The target is a phage protein, or possibly one domain of it. Its binding site is a mostly helical surface with adjoining loops, where aromatic and aliphatic side chains lie among charged ones.

Target sequence: MTLDQIIKWAINPALALLPPGMDTPAARVMLLSIGLQESRFEHRRQLVGRPPRPVGPAKSFWQGEEGGGMVRGVRLHAATRSLAAELYRARGVAPSDAAIWEAIEFDDVLAAGLARLLLWSDPQRLPAVGDEDGSWALYLRTWRPGAYTRGTPGERNALRAKWASNYGAAMREVIHAGTD

The starting design is a minibinder of 63 residues: MSEADRRILATGRARHQVMAQLRAVSPELYDEYAERFRALSEPDDIDELIGEARERVARERGR

Predicted structure:
């Protein structure tokens, strides 16, 4: 999916279900950047093996795992659990890790909303638009990507370079949408 | 909330409902339609597949 389609069909309706203060340019840049980093918005189930097959434990464009921050984390976290419960109900999803994890493979709105709540659970303010390094640090704290934490120095550098490209694309999209 | 947002939300709820009905009828049907839904992004294509799935559920339950 293109970034414009993600905004129209996932982010706009997801943020409409959350408190208005959660819909900011900075939040939109983070959601697009993370989705580009995690899946390039090309698959909703983690690809595993050779040939790659959609059978891994991560689901959605934001690659949420059943026991991870997007699913279990926001369901139980004091700052997000009440908002997450409202979101599950609005989407018609039972408030269990298994049901939520199954639903985010198909419901991009629920997935985008849970990704936004995971960012909300971090105690620091969202980095300002243009703060690429601060945004990278927030991504590492909230998604804890295994490819980075267990990566070699070269692999870590490649992932950070990929972030620079993805963050730039996300910023351009959010600025363009804001001028319409 | 825009009318476009309300439509997207309604499509997603309808998909969730029909997939629950498919699972209740047959785990194999659920898996077939899950693969097809996983591949779709356009709201109109999703709505079309929901309509097909509803007809399939009706056939399996009644005839």
């Amino acid at each position: 999916m293109t970034l414009d389609q993600i905004i129209k069909w996932a982010i706009n309706p997801a943020l409409a279900l959350l408190p208005p203060g959660m819909d900011t340019p900075a939040a939109r840049v983070m959601l697009l950047s993370i989705g580009l980093q995690e899946s390039r918005f090309e698959h909703r189930r983690q690809l595993v093996g050779r040939p790659p097959r959609p059978v891994g434990p991560a689901k959605s464009f934001w690659q949420g795992e059943e026991g991870g921050g997007m699913v279990r984390g926001v369901r139980l976290h004091a700052a997000t659990r009440s908002l997450a419960a409202e979101l599950y109900r609005a989407r018609g999803v039972a408030p269990s890790d298994a049901a939520i994890w199954e639903a985010i493979e198909f419901d991009d709105v629920l997935a985008a909303g849970l990704a936004r709540l995971l960012l909300w659970s971090d105690p620091q303010r969202l980095p300002a638009v243009g703060d690429e390094d601060g945004s990278w640090a927030l991504y590492l704290r909230t998604w804890r990507p295994g490819a980075y934490t267990r990566g070699t120095p070269g692999e870590r550098n490649a992932l950070r370079a990929k972030w620079a490209s993805n963050y730039g694309a996300a910023m351009r999209e959010v600025i363009h949408a804001g001028t319409d | 909330m825009s009318e476009a947002d309300r439509r997207i939300l309604a499509t997603g709820r309808a998909r969730h409902q029909v997939m629950a009905q498919l699972r209740a009828v047959s785990p194999e049907l659920y898996d077939e339609y899950a693969e097809r839904f996983r591949a779709l992004s356009e709201p109109d294509d999703i709505d079309e597949l929901i309509g097909e799935a509803r007809e399939r559920v009706a056939r399996e339950r009644g005839r």

Every structure and every verdict on binding here comes from computation, and none from experiment. Each design is made from, and compared with, the best one so far, called the parent.

What happens when the starting binder receives R23H/F37Q/L40T? The design is predicted to bind more weakly. In helix 1, binder Arg23 forms a salt bridge with target Glu102, and histidine leaves only a hydrogen bond. In helix 2, glutamine still lies against target Phe106, as binder Phe37 does, but has no aromatic ring to offer. In the following loop, threonine loses the backbone hydrogen bond from binder Leu40 to target Arg44. Any of these could contribute, and new hydrogen bonds from helix 1 to the target backbone apparently do not compensate.

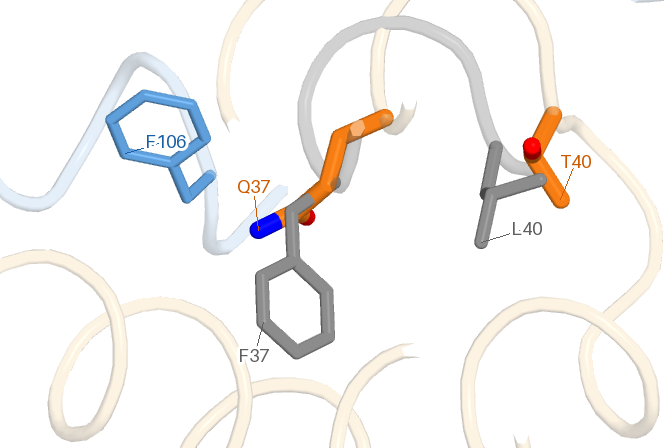
F37Q and L40T are shown with target Phe106, with old side chains in gray, new ones in orange and target residues in blue. Dashes in these pictures mark polar contacts in a single prediction; the text follows the consensus of the predictions, so the two can differ.

How does the binder respond to R23V alone? The modelled interface deteriorates sharply. Valine is short, branched and uncharged, so it cannot reproduce the salt bridge to target Glu102. The model no longer places the binder reliably, which leaves that loss a plausible cause but gives no new contacts to inspect.

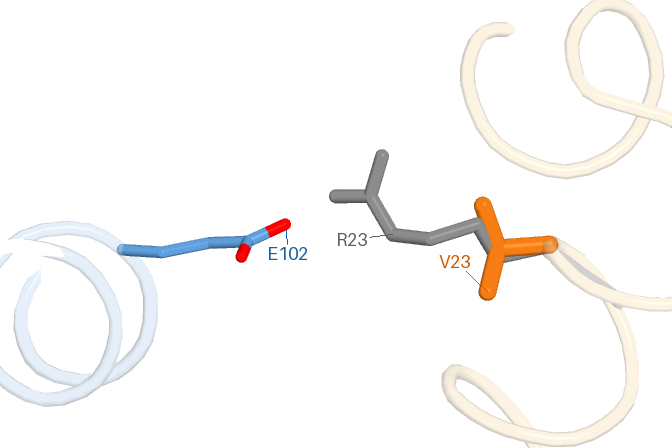
R23V is laid onto the parent's pose beside target Glu102.

What does H16Y/Y30H/E42T do? It underperforms in silico. Binder His16, in helix 1, touches target Val93 and hydrogen-bonds to the backbone of target Gly92. Tyrosine rests against target Gly92, Val93 and Ala103 but lacks that bond. Binder His30 in helix 2 keeps the hydrogen bond to target Glu102, and binder Thr42 in the loop stays against target Trp9. Binder Ser41 also loses its hydrogen bond to target Arg44. The missing polar contacts may matter, though no single mutation can be blamed.

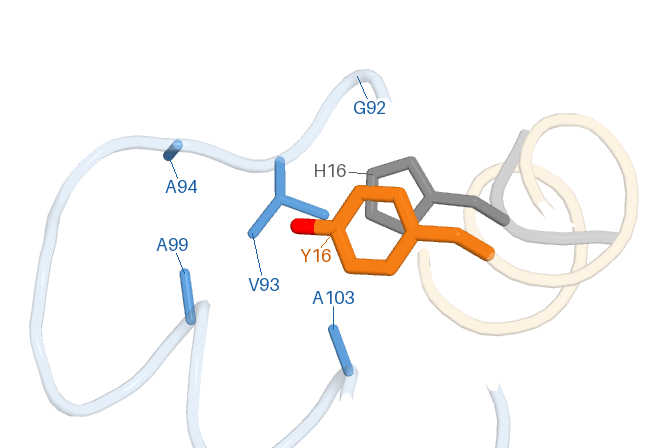
H16Y is shown with target Gly92, Val93, Ala94, Ala99 and Ala103.

Where does M1W/R13P/L40M lead? Predicted binding is far worse. At the binder's N-terminus, tryptophan keeps the contact with target Ala16 and adds target Pro13, while binder Met40 preserves the backbone bond to target Arg44. Proline removes the positive charge of binder Arg13 from beside target Arg91 and sits against that residue and Gly92. However, proline has no amide hydrogen to donate within a helix. It may distort helix 1, which would fit binder Leu9 losing touch with target Arg91 and Val109, but its effect is not isolated.

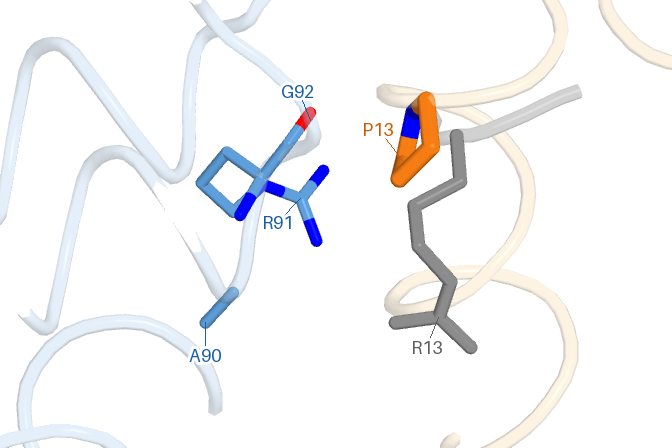
R13P is shown near target Ala90, Arg91 and Gly92.

And what of two neighboring tyrosines and a methionine, R15Y/H16Y/E42M? This design underperforms by a wide margin in silico. Binder Arg15, in helix 1, both leans on target Phe106 and hydrogen-bonds to its backbone, whereas tyrosine keeps only the packing. Binder Tyr16 again lacks the bond to target Gly92, and binder Met42 merely grazes target Met1, Gln5 and Trp9. The whole binder shifts, gaining some polar contacts but loosening its hold on target Pro13, Ala16 and Leu17. Perhaps the adjacent rings cannot be accommodated in the original position.

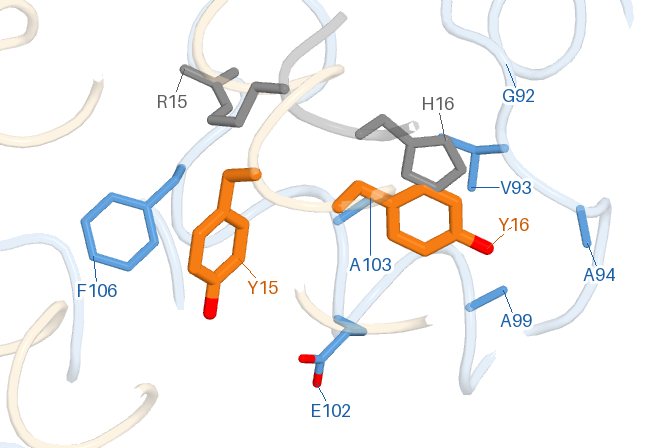
H16Y and R15Y are shown with target residues including Gly92, Val93, Glu102, Ala103 and Phe106.

What is the effect of R15P by itself? By the model, the design is much less likely to bind. Proline still touches target Phe106, but the hydrogen bond to its backbone disappears. Binder Leu9 also loses contact with target Arg91 and Val109, just as in the design with proline at position 13. That repeated loss at a distance suggests a disturbance of helix 1.

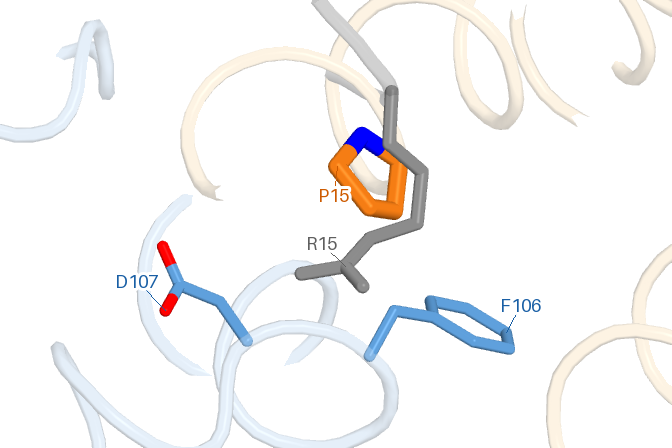
R15P is shown beside target Phe106 and Asp107.

How does Y30T/A34L/P43T, in helices 2 and 3, compare with the parent? It is predicted to bind far more weakly. In the parent, binder Tyr30 hydrogen-bonds to target Glu102, binder Ala34 sits against target Phe106, and binder Pro43 rests on target Trp9. Threonine may be too short to reach the glutamate, leucine may crowd the phenylalanine, and the tryptophan may prefer a proline ring. These remain guesses, since the model finds no dependable arrangement for the complex.

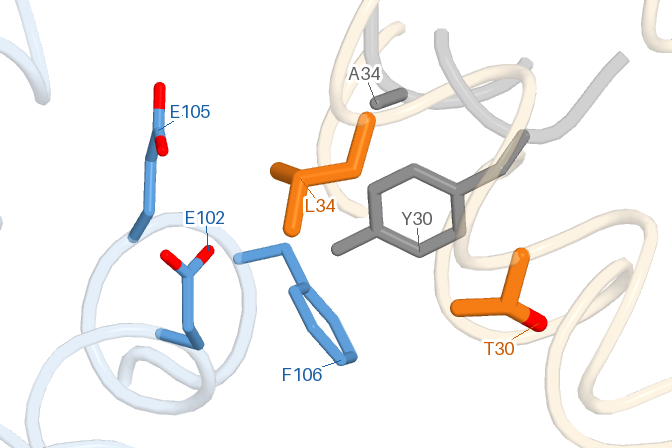
A34L and Y30T are shown with target Glu102, Glu105 and Phe106.

What about an aromatic side chain in helix 1, R23Y? The modelled interface deteriorates greatly. Tyrosine is larger than valine and can donate a hydrogen bond, but it has neither arginine's charge nor its flexibility for meeting target Glu102. Once more, the binder's placement is too uncertain for its contacts to be read.

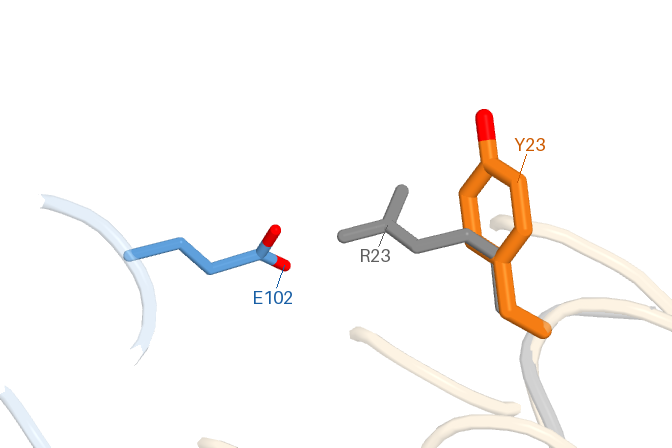
R23Y is laid onto the parent's pose next to target Glu102.

What follows from L9D/S41Y/P43I? The design is far less likely to bind, by the model. Binder Leu9, in helix 1, nestles among target Pro13, Leu17, Arg91 and Val109, and burying a charged aspartate in such largely nonpolar surroundings should be costly. The other mutations replace binder Ser41, which contacts target Met1 and Arg44, and binder Pro43, which contacts target Trp9. No trustworthy complex emerges, and the three effects cannot be separated.

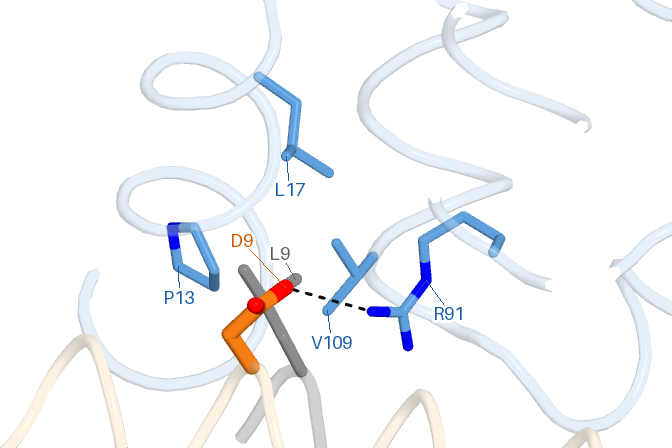
L9D is shown among target Pro13, Leu17, Arg91 and Val109.

How does a small polar replacement, R23N, fare? It is predicted to bind worse. Asparagine makes no lasting contact with the target, so the salt bridge to target Glu102 is gone. Binder Arg38 also stops packing against target Glu105, and binder Ser41 loses its bond to target Arg44. All the replacements at position 23 are consistent with a preference for a long, positive side chain, although the contacts do not explain why asparagine costs less than valine or tyrosine.

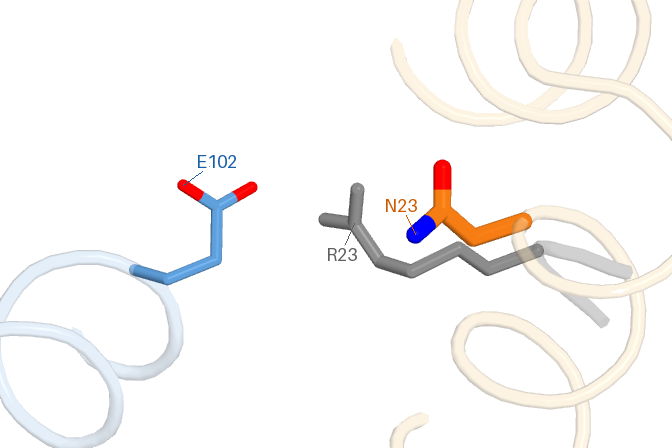
R23N is shown with target Glu102.

What does a charge reversal in helix 2, R38E, bring? This design is predicted to bind more tightly, and it becomes the parent. Binder Arg38 forms a salt bridge with target Glu105 but also lies near the positive target Arg44. Glutamate switches partners, forming a salt bridge with Arg44, hydrogen-bonding to its backbone and lying against both it and target His43. Elsewhere, binder Arg15 gains a salt bridge to target Asp108, though it also approaches target Arg44, and binder His16 reaches target Phe106. These gains seem to outweigh contacts lost by binder Phe37, Leu40 and Ser41.

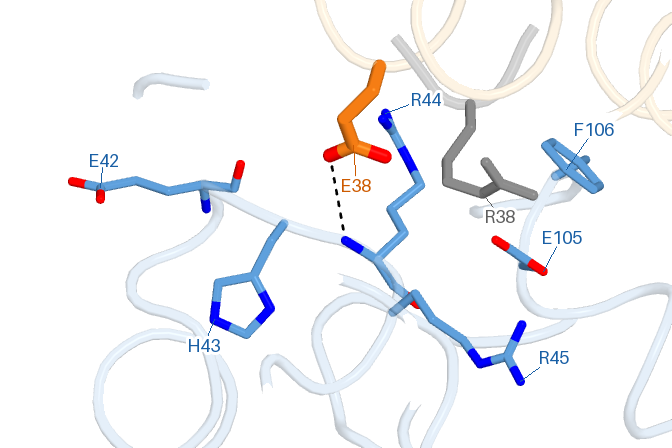
R38E is shown with target residues including His43, Arg44, Glu105 and Phe106.

And a charge reversal in helix 1, R13D? It heavily underperforms the new parent in silico. Binder Arg13 lies against target Arg91, so an acid might seem a natural partner, yet the model cannot settle on a bound position. The contacts do not explain this. Aspartate may be too short to preserve the packing, and it is also poorly suited to the middle of a helix.

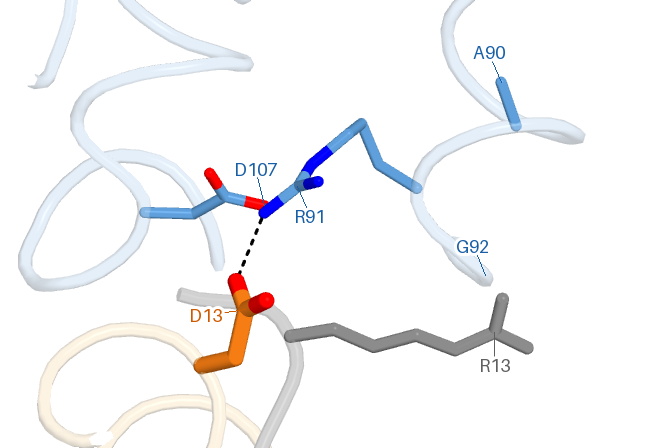
R13D is shown near target Ala90, Arg91, Gly92 and Asp107.

What comes of exchanging one positive residue for another, R15K? The modelled interface improves, and the mutation is carried forward with R38E. Lysine stays against target Phe106 and near target Arg44, but gives up the hydrogen bond to the Phe106 backbone and the salt bridge to target Asp108. The contacts offer no clear reason for the gain. They do suggest that the hydrogen bond is dispensable, so its loss is unlikely to account by itself for the earlier tyrosine and proline results.

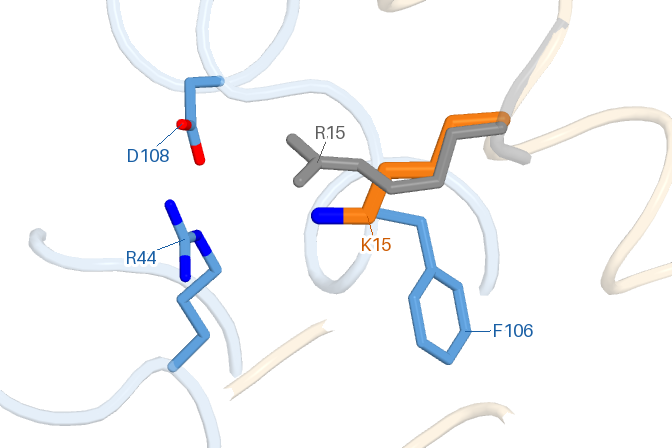
R15K is shown with target Arg44, Phe106 and Asp108.

With lysine in place, what happens on restoring the original arginine through E38R? Predicted binding is about the same, and the parent is kept. Glutamate's contacts with target His43 and Arg44 give way to an arginine resting on target Pro54, while binder Arg23 loses its packing against target Glu102. The salt bridge to target Arg44 therefore looks optional here, which suggests that a mutation's value depends on the surrounding sequence.

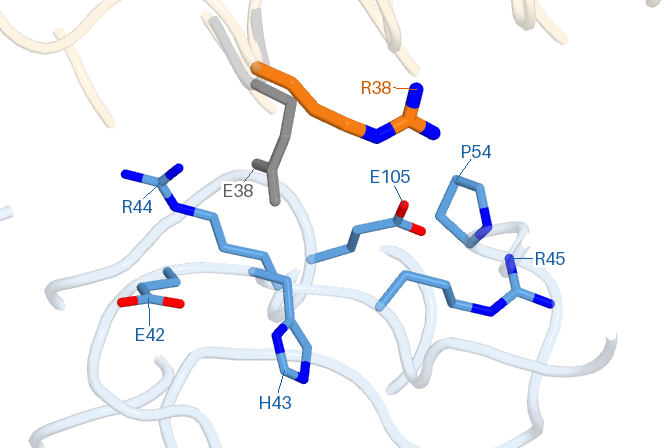
E38R is shown with target residues including His43, Arg44, Pro54 and Glu105.

What does an acid in the binder's loop, S41D, do? The design performs much like the parent in silico and is not retained. Binder Ser41 now only brushes target Met1 and Trp9. Aspartate makes firmer contact with that methionine, while binder Arg23 again loses its packing against target Glu102. This loop position appears to be peripheral.

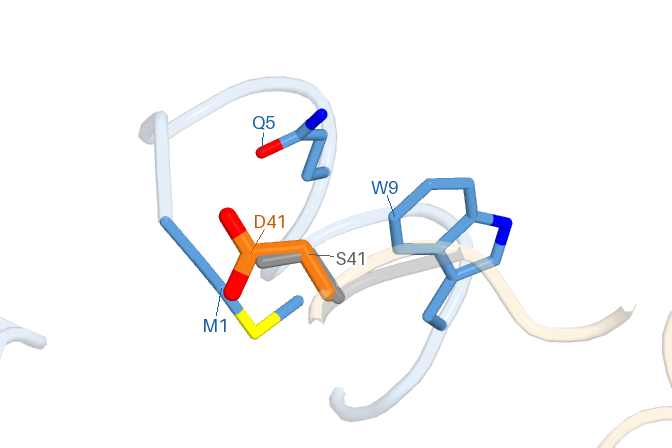
S41D is shown beside target Met1, Gln5 and Trp9.

How does the combination D5T/R13K/E38R turn out? It outperforms the parent in silico and takes its place. Binder Thr5, early in helix 1, touches target Pro13 as aspartate does, and binder Lys13 maintains the contact with target Arg91. Binder Arg38 again trades target His43 and Arg44 for Pro54. Binder Gln17 gains a hydrogen bond to the backbone of target Gly92, while binder Met1 and Leu9 lose packing against target Ala16 and Arg91, respectively. Since E38R alone is neutral, the gain probably involves one or both helix 1 mutations. Threonine may suit the nonpolar proline better than an acid does, but that is not tested separately.

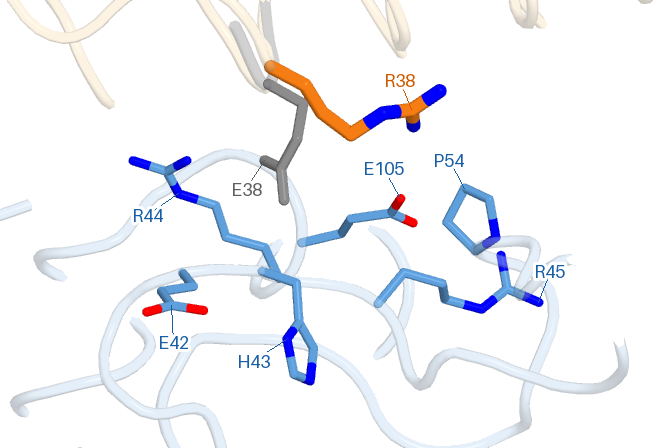
E38R is shown amid target Glu42, His43, Arg44, Arg45, Pro54 and Glu105.

What does E42M do on its own? The modelled interface is essentially unchanged, so the parent stands. Both glutamate and methionine at this binder loop position lie against target Trp9, suggesting that the contact depends little on charge.

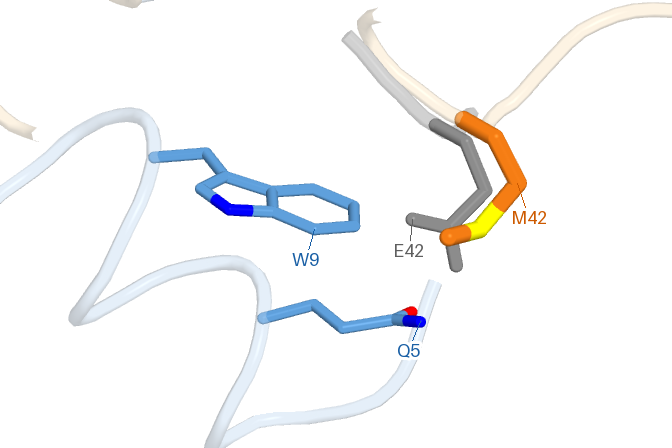
E42M is shown with target Gln5 and Trp9.

The best design overall is the one produced by D5T/R13K/E38R, and it is predicted to bind far better than the start, with a confidently modelled interface. Because position 38 returns to arginine, its net mutations are D5T/R13K/R15K.

Final sequence: MSEATRRILATGKAKHQVMAQLRAVSPELYDEYAERFRALSEPDDIDELIGEARERVARERGR

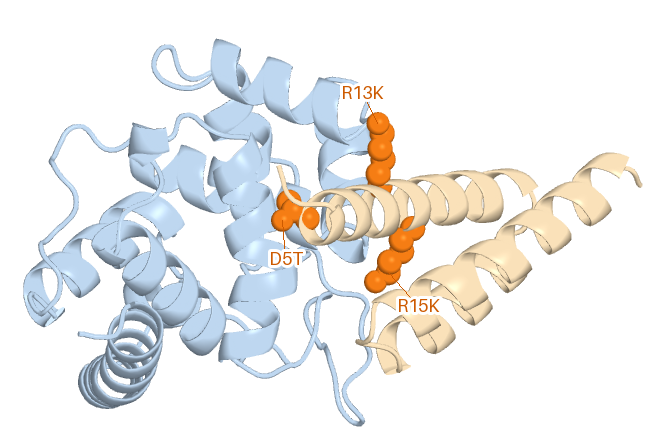
The final complex is shown with the target in pale blue, the binder in pale orange and the side chains that differ from the start as orange spheres.

So what does this target want from a binder? The predictions favor an unbroken helix 1 that lays uncharged side chains along the target's nonpolar patch: binder Thr5 and Ile8 by target Pro13, Ile8 also on target Trp9, and binder Leu9 among target Pro13, Leu17 and Val109. They favor lysine at binder position 15 and a long side chain such as lysine at 13, with binder His16 and Gln17 hydrogen-bonding to the target backbone at Arg91 and Gly92. Target Phe106 is surrounded by binder Lys15, His16, Met19, Tyr30 and the small Ala34. Target Glu102 is best met by binder Arg23, the preference most firmly supported by single mutations, alongside a hydrogen bond from binder Tyr30. Binder Pro43 helps cover target Trp9.

Binder positions 38, 41 and 42 appear tolerant of changes in charge. The predictions disfavor proline within helix 1, aspartate at 13 and every tested replacement of Arg23. On weaker evidence from combined mutations, they also argue against an acid at binder position 9, tyrosine at 16, and changing Tyr30, Ala34 and Pro43 together.